The target is a STAS-like domain-containing protein from Lactococcus. Its site combines helical surface with neighbouring loops, and the binder is an antibody Fv.

Target sequence: MIVELTFKKSLSALAGYSYGEDIYTQQVESKLSNMTVGDKIIIKIPGHIEYLASSFVQGFFSKLIEKIGFTGIEKYVDIESSNENITKENVISKLFEGTRN

Starting design: VH: DVQLQESGPSLVKPSQTLSLTCSVTGDSKKFWGWSWIRKFPGNRLEYMGYVYYDGDTYYNPSLKSRISITRDTSKNQYYLDLNSVTTEDTATYYCANVAPHYWGQGTLVTVSA VL: DIVLTQSPATLSVTPGNSVSLSCRASQSVSNVLHWYQQKSHESPRLLIKYASRRASGIPSRFRGRGRGTRFRLSINSVETEDFGMYFCQQDLSDLPTFGGGTKLEIK

Structure prediction before any mutation:
Amino acid sequence: MIVELTFKKSLSALAGYSYGEDIYTQQVESKLSNMTVGDKIIIKIPGHIEYLASSFVQGFFSKLIEKIGFTGIEKYVDIESSNENITKENVISKLFEGTRN
Amino acid sequence: DVQLQESGPSLVKPSQTLSLTCSVTGDSKKFWGWSWIRKFPGNRLEYMGYVYYDGDTYYNPSLKSRISITRDTSKNQYYLDLNSVTTEDTATYYCANVAPHYWGQGTLVTVSA
Amino acid sequence: DIVLTQSPATLSVTPGNSVSLSCRASQSVSNVLHWYQQKSHESPRLLIKYASRRASGIPSRFRGRGRGTRFRLSINSVETEDFGMYFCQQDLSDLPTFGGGTKLEIK
């Protein structure tokens, strides 16, 4: 399943836990009800987005983690962008506040 | 908008298999994975394992020779089988989502001769 | 396994007073630490997720803080409905684990 996220063209950085939750609810949640068992969730982030703050990432994934768990994020989710700095590894690392220790 | 209900026997004899069912009603697609957790006398909680709707499982290593978690997605039911039980398996058994932030009511299972 | 150690085991308090409960992890769990309340004959109820975020419907008198290995749950002005067991839980590792609990009881 492919979900192409959309944002105002004037935004280049995404921040805010509540904003992340809202984007998930508005652009992802309803599409999951139609998903075939075993499908990957491919989240496409438009290339004009250059940065995702940890707060946004945590808010965006909060409901999905309740649905599929942290293990399910690794198992079912891929993240794609034409911006080379936006990768699955970089985005997923932001879920773990303070994990660099 | 989703309800989890455990069912099964309340009394099991040592050496038998404990079999429980988790029935999910309401928004059955709200969660993609289901877990079993038990609470022993004395309030210790133990995560037993999980199953995803595609059948993929994880078992607590302390249980993995005795535990099986399966599903029937057409019935929205998820099953726990725990083999070769002893009195030390007496606990309240809960089903939950995989996270596990949402829990059923729990069912007390006593293992006694 | 990541061991979570809660203290104190029992905490006696007069309603209206404030309390703080501790949870210590054997290794870093970042902020992936959750708090549950369990009253007699009920299932666990999620209070705080990710160390500091109240779950839906949880009163503001419950606050969580911490990261890494040291976490606290504060209850400001304890009410009579707050008595019961409190558990911390991590799910950063492949095996989620729970603390041994703190019993909050009336003094």
């Amino acid at each position: 399943m492919i979900v192409e996220l959309t944002f105002k063209k004037s935004l280049s950085a995404l921040a805010g836990y509540s904003y992340g939750e809202d984007i998930y609810t508005q652009q992802v949640e309803s599409k999951l009800s139609n998903m075939t068992v075993g499908d990957k969730i491919i989240i496409k982030i438009p290339g004009h987005i250059e940065y995702l703050a940890s707060s946004f990432v945590q808010g965006f994934f909060s409901k999905l983690i309740e649905k599929i768990g942290f293990t399910g994020i690794e198992k079912y989710v891929d993240i794609e962008s034409s911006n080379e700095n936006i990768t699955k590894e970089n985005v997923i690392s932001k879920l773990f506040e303070g994990t660099r220790n | 908008d989703v309800q989890l209900q455990e069912s099964g026997p309340s009394l099991v004899k040592p050496s038998q298999t404990l079999s429980l069912t988790c029935s999910v009603t309401g928004d059955s697609k709200k969660f993609w994975g289901w877990s079993w957790i038990r609470k022993f006398p004395g309030n210790r909680l133990e995560y037993m394992g999980y199953v995803y709707y595609d059948g993929d499982t994880y078992y607590n290593p302390s249980l993995k020779s005795r535990i099986s978690i399966t599903r029937d997605t057409s019935k929205n039911q998820y099953y726990l089988d725990l083999n070769s039980v002893t009195t030390e398996d007496t606990a309240t058994y809960y089903c939950a989502n995989v996270a596990p932030h949402y829990w059923g009511q729990g069912t007390l299972v006593t293992v006694s001769a | 396994d990541i061991v979570l150690t809660q203290s104190p085991a029992t905490l006696s308090v007069t309603p209206g007073n404030s309390v703080s409960l501790s949870c210590r992890a054997s290794q870093s769990v970042s902020n992936v630490l959750h708090w549950y309340q369990q009253k007699s004959h009920e299932s666990p109820r999620l209070l705080i997720k990710y160390a500091s975020r109240r779950a839906s419907g949880i009163p503001s008198r419950f606050r969580g803080r911490g990261r890494g290995t040291r976490f606290r749950l504060s209850i400001n002005s304890v009410e009579t409905e707050d008595f019961g067991m409190y558990f911390c839980q991590q799910d950063l590792s492949d095996l989620p684990t729970f603390g041994g609990g703190t019993k909050l009881e009336i003094k």

Numbering runs sequentially along each chain. Binder residues are marked VH or VL; unmarked residues belong to the target. All structures and effects come from computer prediction, and none is confirmed by experiment.

## Candidate 1

VH W32F, VH Y52E and VL D91S come together. VH W32 contacts M35, I41, K67, I68 and Y76; VH Y52 contacts I68, G72, K75 and Y76; VL D91 lies against F70. Is predicted binding weaker or stronger?

Far weaker, with no reliable pose. Lost aromatic packing is a plausible cause, but the three effects cannot be separated.

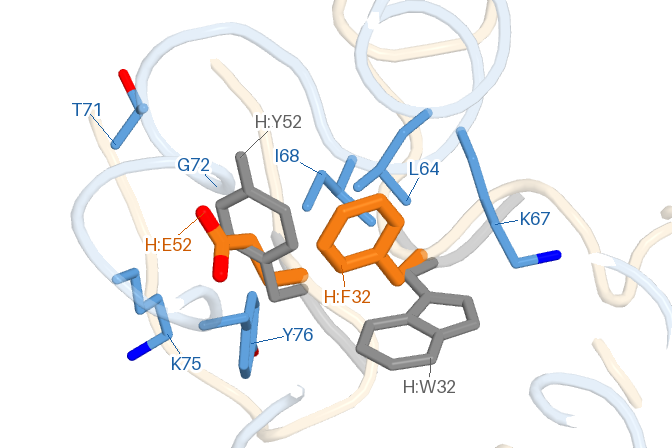
VH W32F and Y52E are overlaid on the earlier pose near K67, I68 and Y76, with old side chains gray, new ones orange and target residues blue. In every panel, a dashed line is a polar contact in that particular model; the discussion ignores those that don't recur across predictions.

## Candidate 2

VL S30Y replaces a serine that grazes F96 and E97. Does it raise predicted binding?

No, binding stays about flat. The tyrosine rests on F96, apparently adding little.

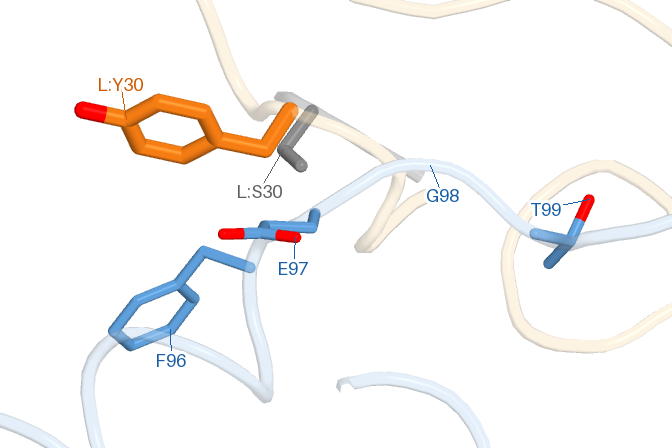
VL S30Y is shown with F96 and E97.

## Candidate 3

VH N97T, VH V98G and VL D91G alter, respectively, a hydrogen bond to the E66 backbone, packing on I68 and packing on F70. Is the forecast a stronger binder, a weaker one or no change?

A much weaker binder, without a dependable pose. Shorter side chains may leave gaps, though no single mutation can be blamed.

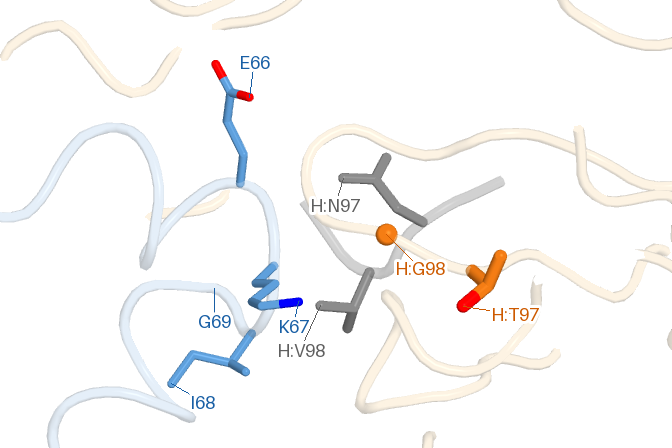
VH N97T and V98G appear beside E66 and I68.

## Candidate 4

VL S30D puts an acid where serine brushes F96 and E97. Is a binding penalty expected?

None, and no bonus either. The aspartate only skims Q58, E97 and G98. Contacts gained elsewhere, including a VL N31 hydrogen bond to Q58, may offset the lost bond between VH D54 and Y76.

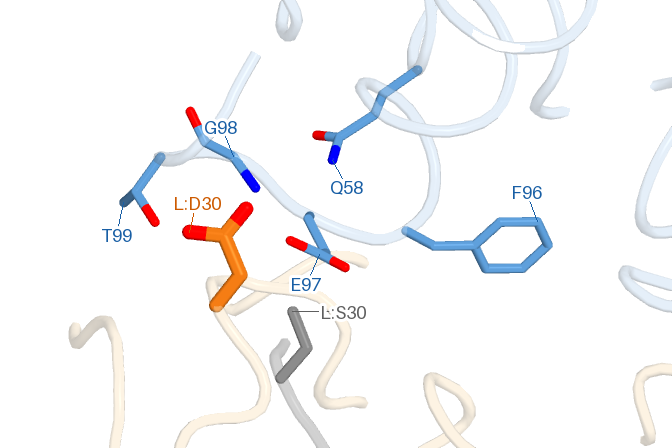
VL S30D is shown near Q58, E97 and G98.

## Candidate 5

VL S30Q lengthens the same lightly touching serine. Would binding be predicted to weaken or strengthen?

Probably neither. Glutamine packs against F96, while the VL K49 salt bridge to E66 and the VL D91 contact with F70 disappear.

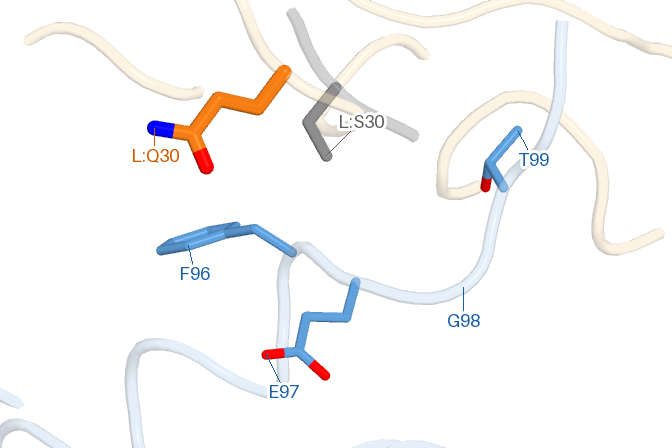
VL S30Q appears with F96 and E97.

## Candidate 6

VH Y52D replaces a tyrosine that packs against I68, K75 and Y76 and hydrogen-bonds to the I68 and G72 backbones. Does modelled binding rise?

No, it falls sharply, and no trustworthy pose emerges. A short acid probably cannot fill the ring's space, even with K75 nearby.

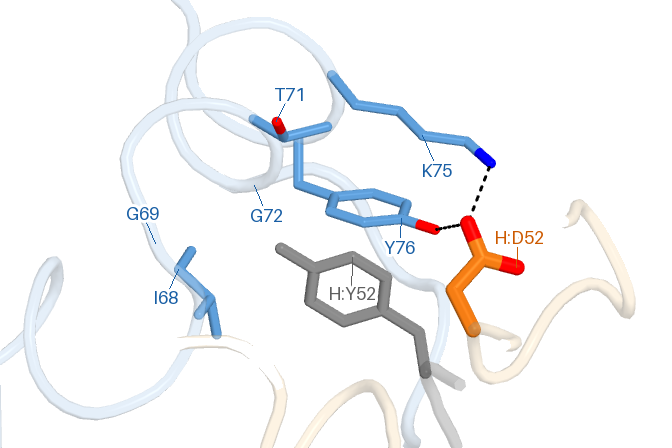
VH Y52D is shown among I68, G72, K75 and Y76.

## Candidate 7

VH G33E, VH Y102N and VL V32F come together. VH G33 grazes K67, VH Y102 grazes E66, and VL V32 nestles against F70 and F96. Which prediction fits: stronger, weaker or unchanged?

Far weaker, with the pose unresolved. Crowding by phenylalanine or an ill-placed charge could be responsible, but neither is tested alone.

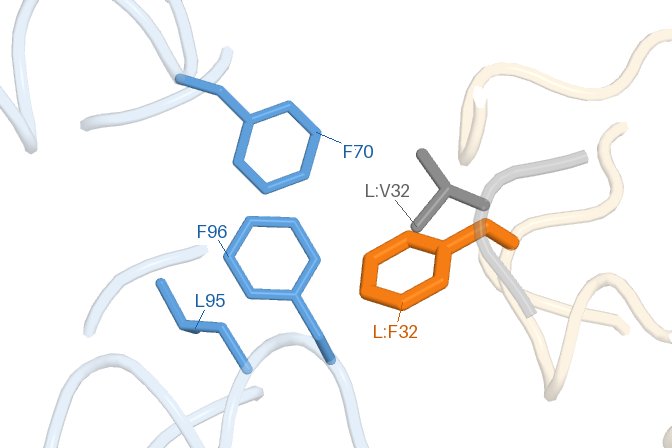
VL V32F appears beside F70 and F96.

## Candidate 8

VH Y52I swaps the ring against I68, K75 and Y76 for a branched hydrocarbon. Is there a predicted penalty?

Yes, a large one, and the pose is uncertain. Since aspartate and isoleucine both fare badly, this position seems to need an aromatic ring's shape and reach.

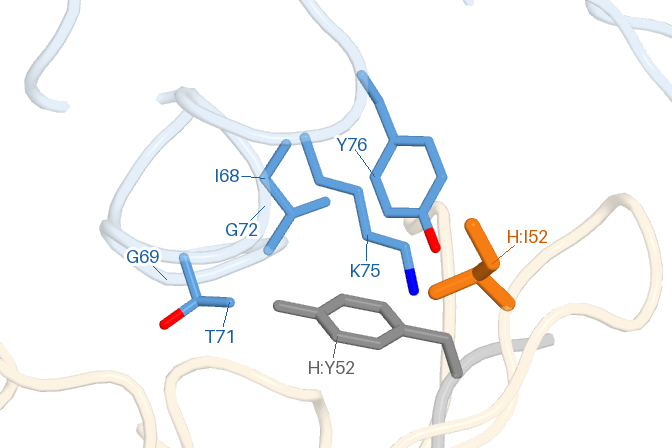
VH Y52I is shown with I68, K75 and Y76.

## Candidate 9

VH D56W replaces an aspartate that touches K75 and forms a salt bridge with it. Is expected binding weaker or stronger?

Roughly equal. Tryptophan still lies against K75, VH Y50 gains a hydrogen bond to T71, and VH Y52 packs on G72. These contacts may compensate for the lost charge pair.

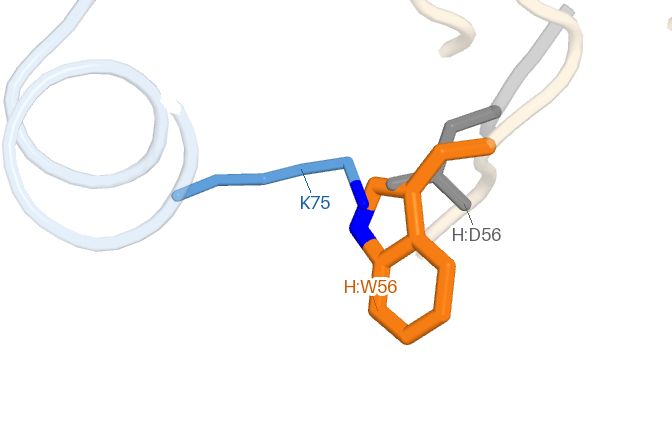
VH D56W appears next to K75.

## Candidate 10

VH N97L replaces the amide that hydrogen-bonds to the E66 backbone. Does it raise computed binding?

No, it lowers it, leaving no convincing pose. Leucine is similar in size, but its side chain cannot hydrogen-bond, which likely explains the loss.

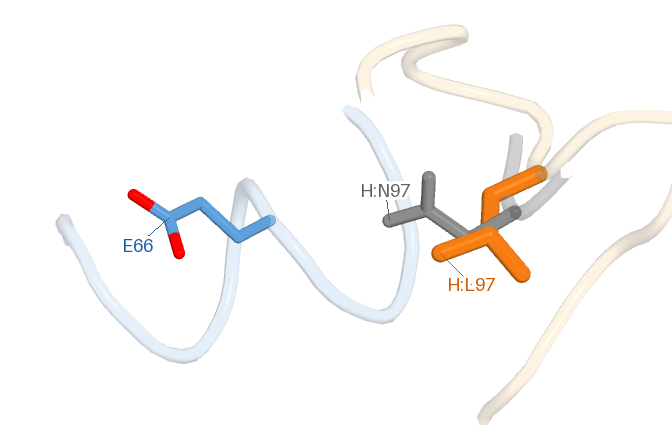
VH N97L is shown beside E66.

## Candidate 11

VH Y53R replaces a tyrosine that rests on V37 and hydrogen-bonds to the G38 backbone. Is the prediction stronger, weaker or no change?

Essentially no change. Arginine keeps the V37 contact without the hydrogen bond, suggesting that the bond is dispensable.

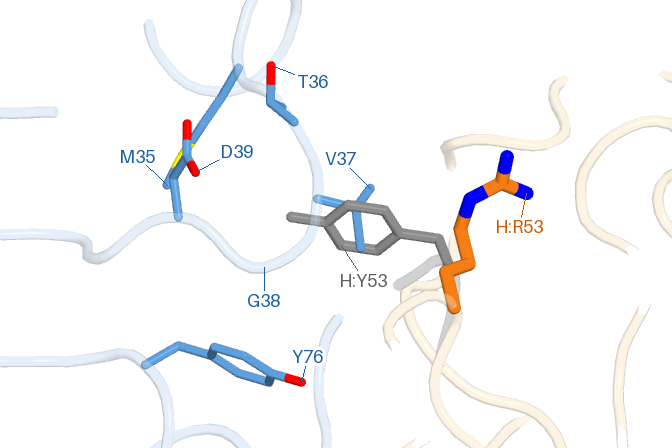
VH Y53R appears near V37 and G38.

## Candidate 12

VL S30K puts a positive charge where serine skims F96 and E97. Is any binding penalty predicted?

None; it brings a bonus, and this becomes the best design so far. Lysine packs against F96, but tyrosine and glutamine do so without benefit, so packing alone does not explain it. Attraction to E97 is possible, although no salt bridge appears and aspartate here costs nothing overall.

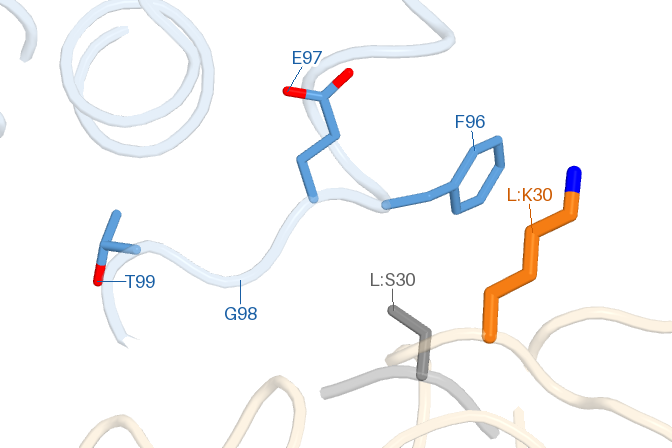
VL S30K is shown with F96 and E97.

## Candidate 13

VL N31Q lengthens an asparagine that touches F96 and hydrogen-bonds to its backbone. Against the design carrying VL K30, is modelled binding weaker or stronger?

About the same, so the mutation is set aside. Both interactions shift to G98, apparently an even trade.

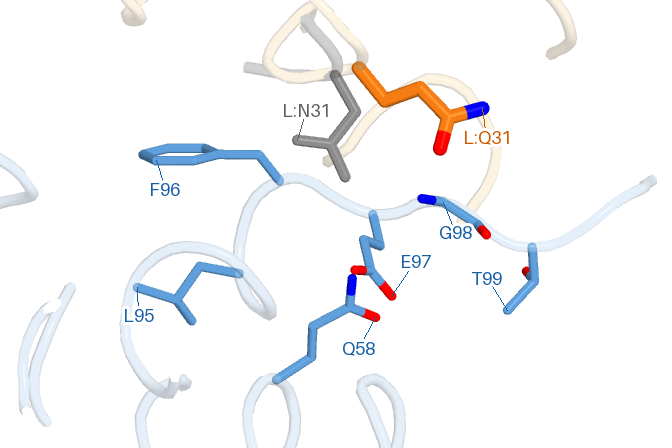
VL N31Q appears beside F96 and G98.

## Candidate 14

VH G33K adds a long side chain where glycine only brushes K67. Does predicted binding rise?

It does, and VH K33 joins VL K30 in the best design so far. The lysine lies along I68 and hydrogen-bonds to T71, probably filling unused space. Its neighbours adjust: VH Y52 trades its backbone bonds for one to T71, VH Y53 reaches D39 and Y76, and VH W32 leaves I41.

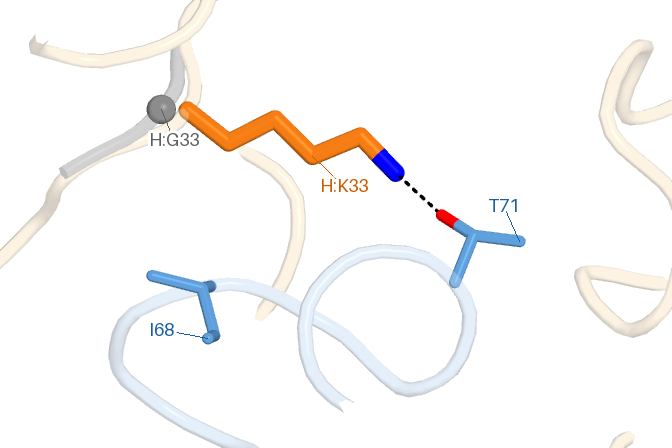
VH G33K is shown with I68 and T71.

## Candidate 15

VH W32T replaces a tryptophan that packs against M35, K67 and I68 and pairs backbone to backbone with K67. Is the forecast stronger, weaker or unchanged?

Much weaker. Threonine bonds to the K67 backbone but loses the packing, and the backbone bonds from VH K29 and VH K30 to K67 vanish. VH F31 moves onto M35, I41 and L64 without making up the loss. The large ring probably anchors this loop.

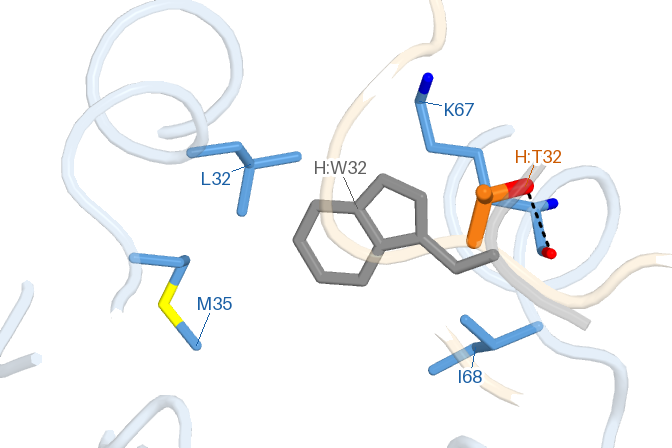
VH W32T appears among M35, K67 and I68.

## Candidate 16

VH Y52F, VH A99Q and VL N31Q come together. VH Y52 hydrogen-bonds to T71 and packs against G72, K75 and Y76; VH A99 has no lasting contact; VL N31 touches F96. Is a penalty expected?

No, there is a gain, and all three are kept. VH F52 retains the ring's packing without the hydroxyl, VH Q99 hydrogen-bonds to E66, and VL Q31 stays on F96. VL K49 also packs against E66. The new hydrogen bond may help, but the credit cannot be assigned to one mutation.

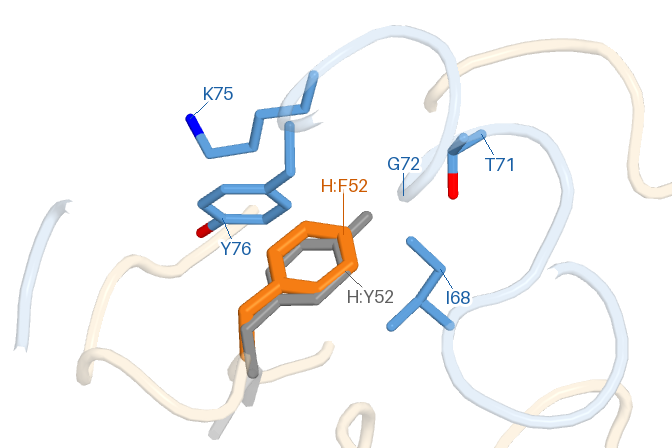
VH Y52F is shown with T71, G72, K75 and Y76.

## What the predictions favor

Candidate 16 is the best overall, carrying VH G33K, Y52F and A99Q with VL S30K and N31Q. It is predicted to bind far more strongly than the start, with moderate confidence in the modelled interface.

Final design: VH: DVQLQESGPSLVKPSQTLSLTCSVTGDSKKFWKWSWIRKFPGNRLEYMGYVFYDGDTYYNPSLKSRISITRDTSKNQYYLDLNSVTTEDTATYYCANVQPHYWGQGTLVTVSA VL: DIVLTQSPATLSVTPGNSVSLSCRASQSVKQVLHWYQQKSHESPRLLIKYASRRASGIPSRFRGRGRGTRFRLSINSVETEDFGMYFCQQDLSDLPTFGGGTKLEIK

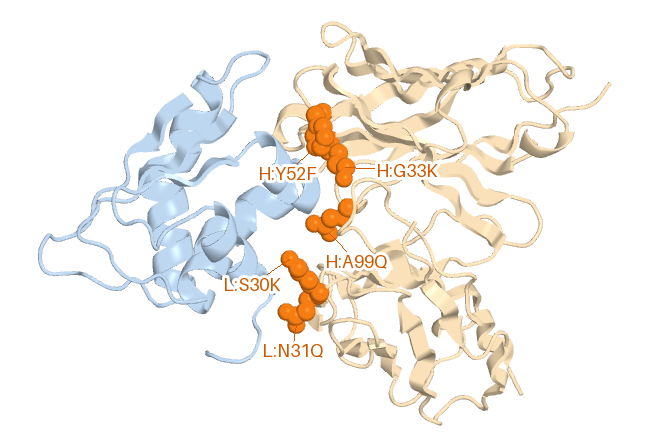
The final complex shows the target in pale blue, the binder in pale orange and the changed side chains as orange spheres.

The predictions favor two aromatic anchors: tryptophan at VH 32 against M35, K67 and I68, and tyrosine or phenylalanine at VH 52 against G72, K75 and Y76. Around them, they favor lysine at VH 33 reaching T71, asparagine over leucine at VH 97, and lysine at VL 30 beside F96. Glutamine at VH 99, bonding to E66, is supported only in combination.

VH 53, VH 56 and VL 31 tolerate the substitutions tried. The changes to avoid are small or non-aromatic replacements at the anchors and the loss of the polar side chain at VH 97. VH V98, VL V32 and VL D91 also merit caution, though they change only within combinations predicted to bind far more weakly.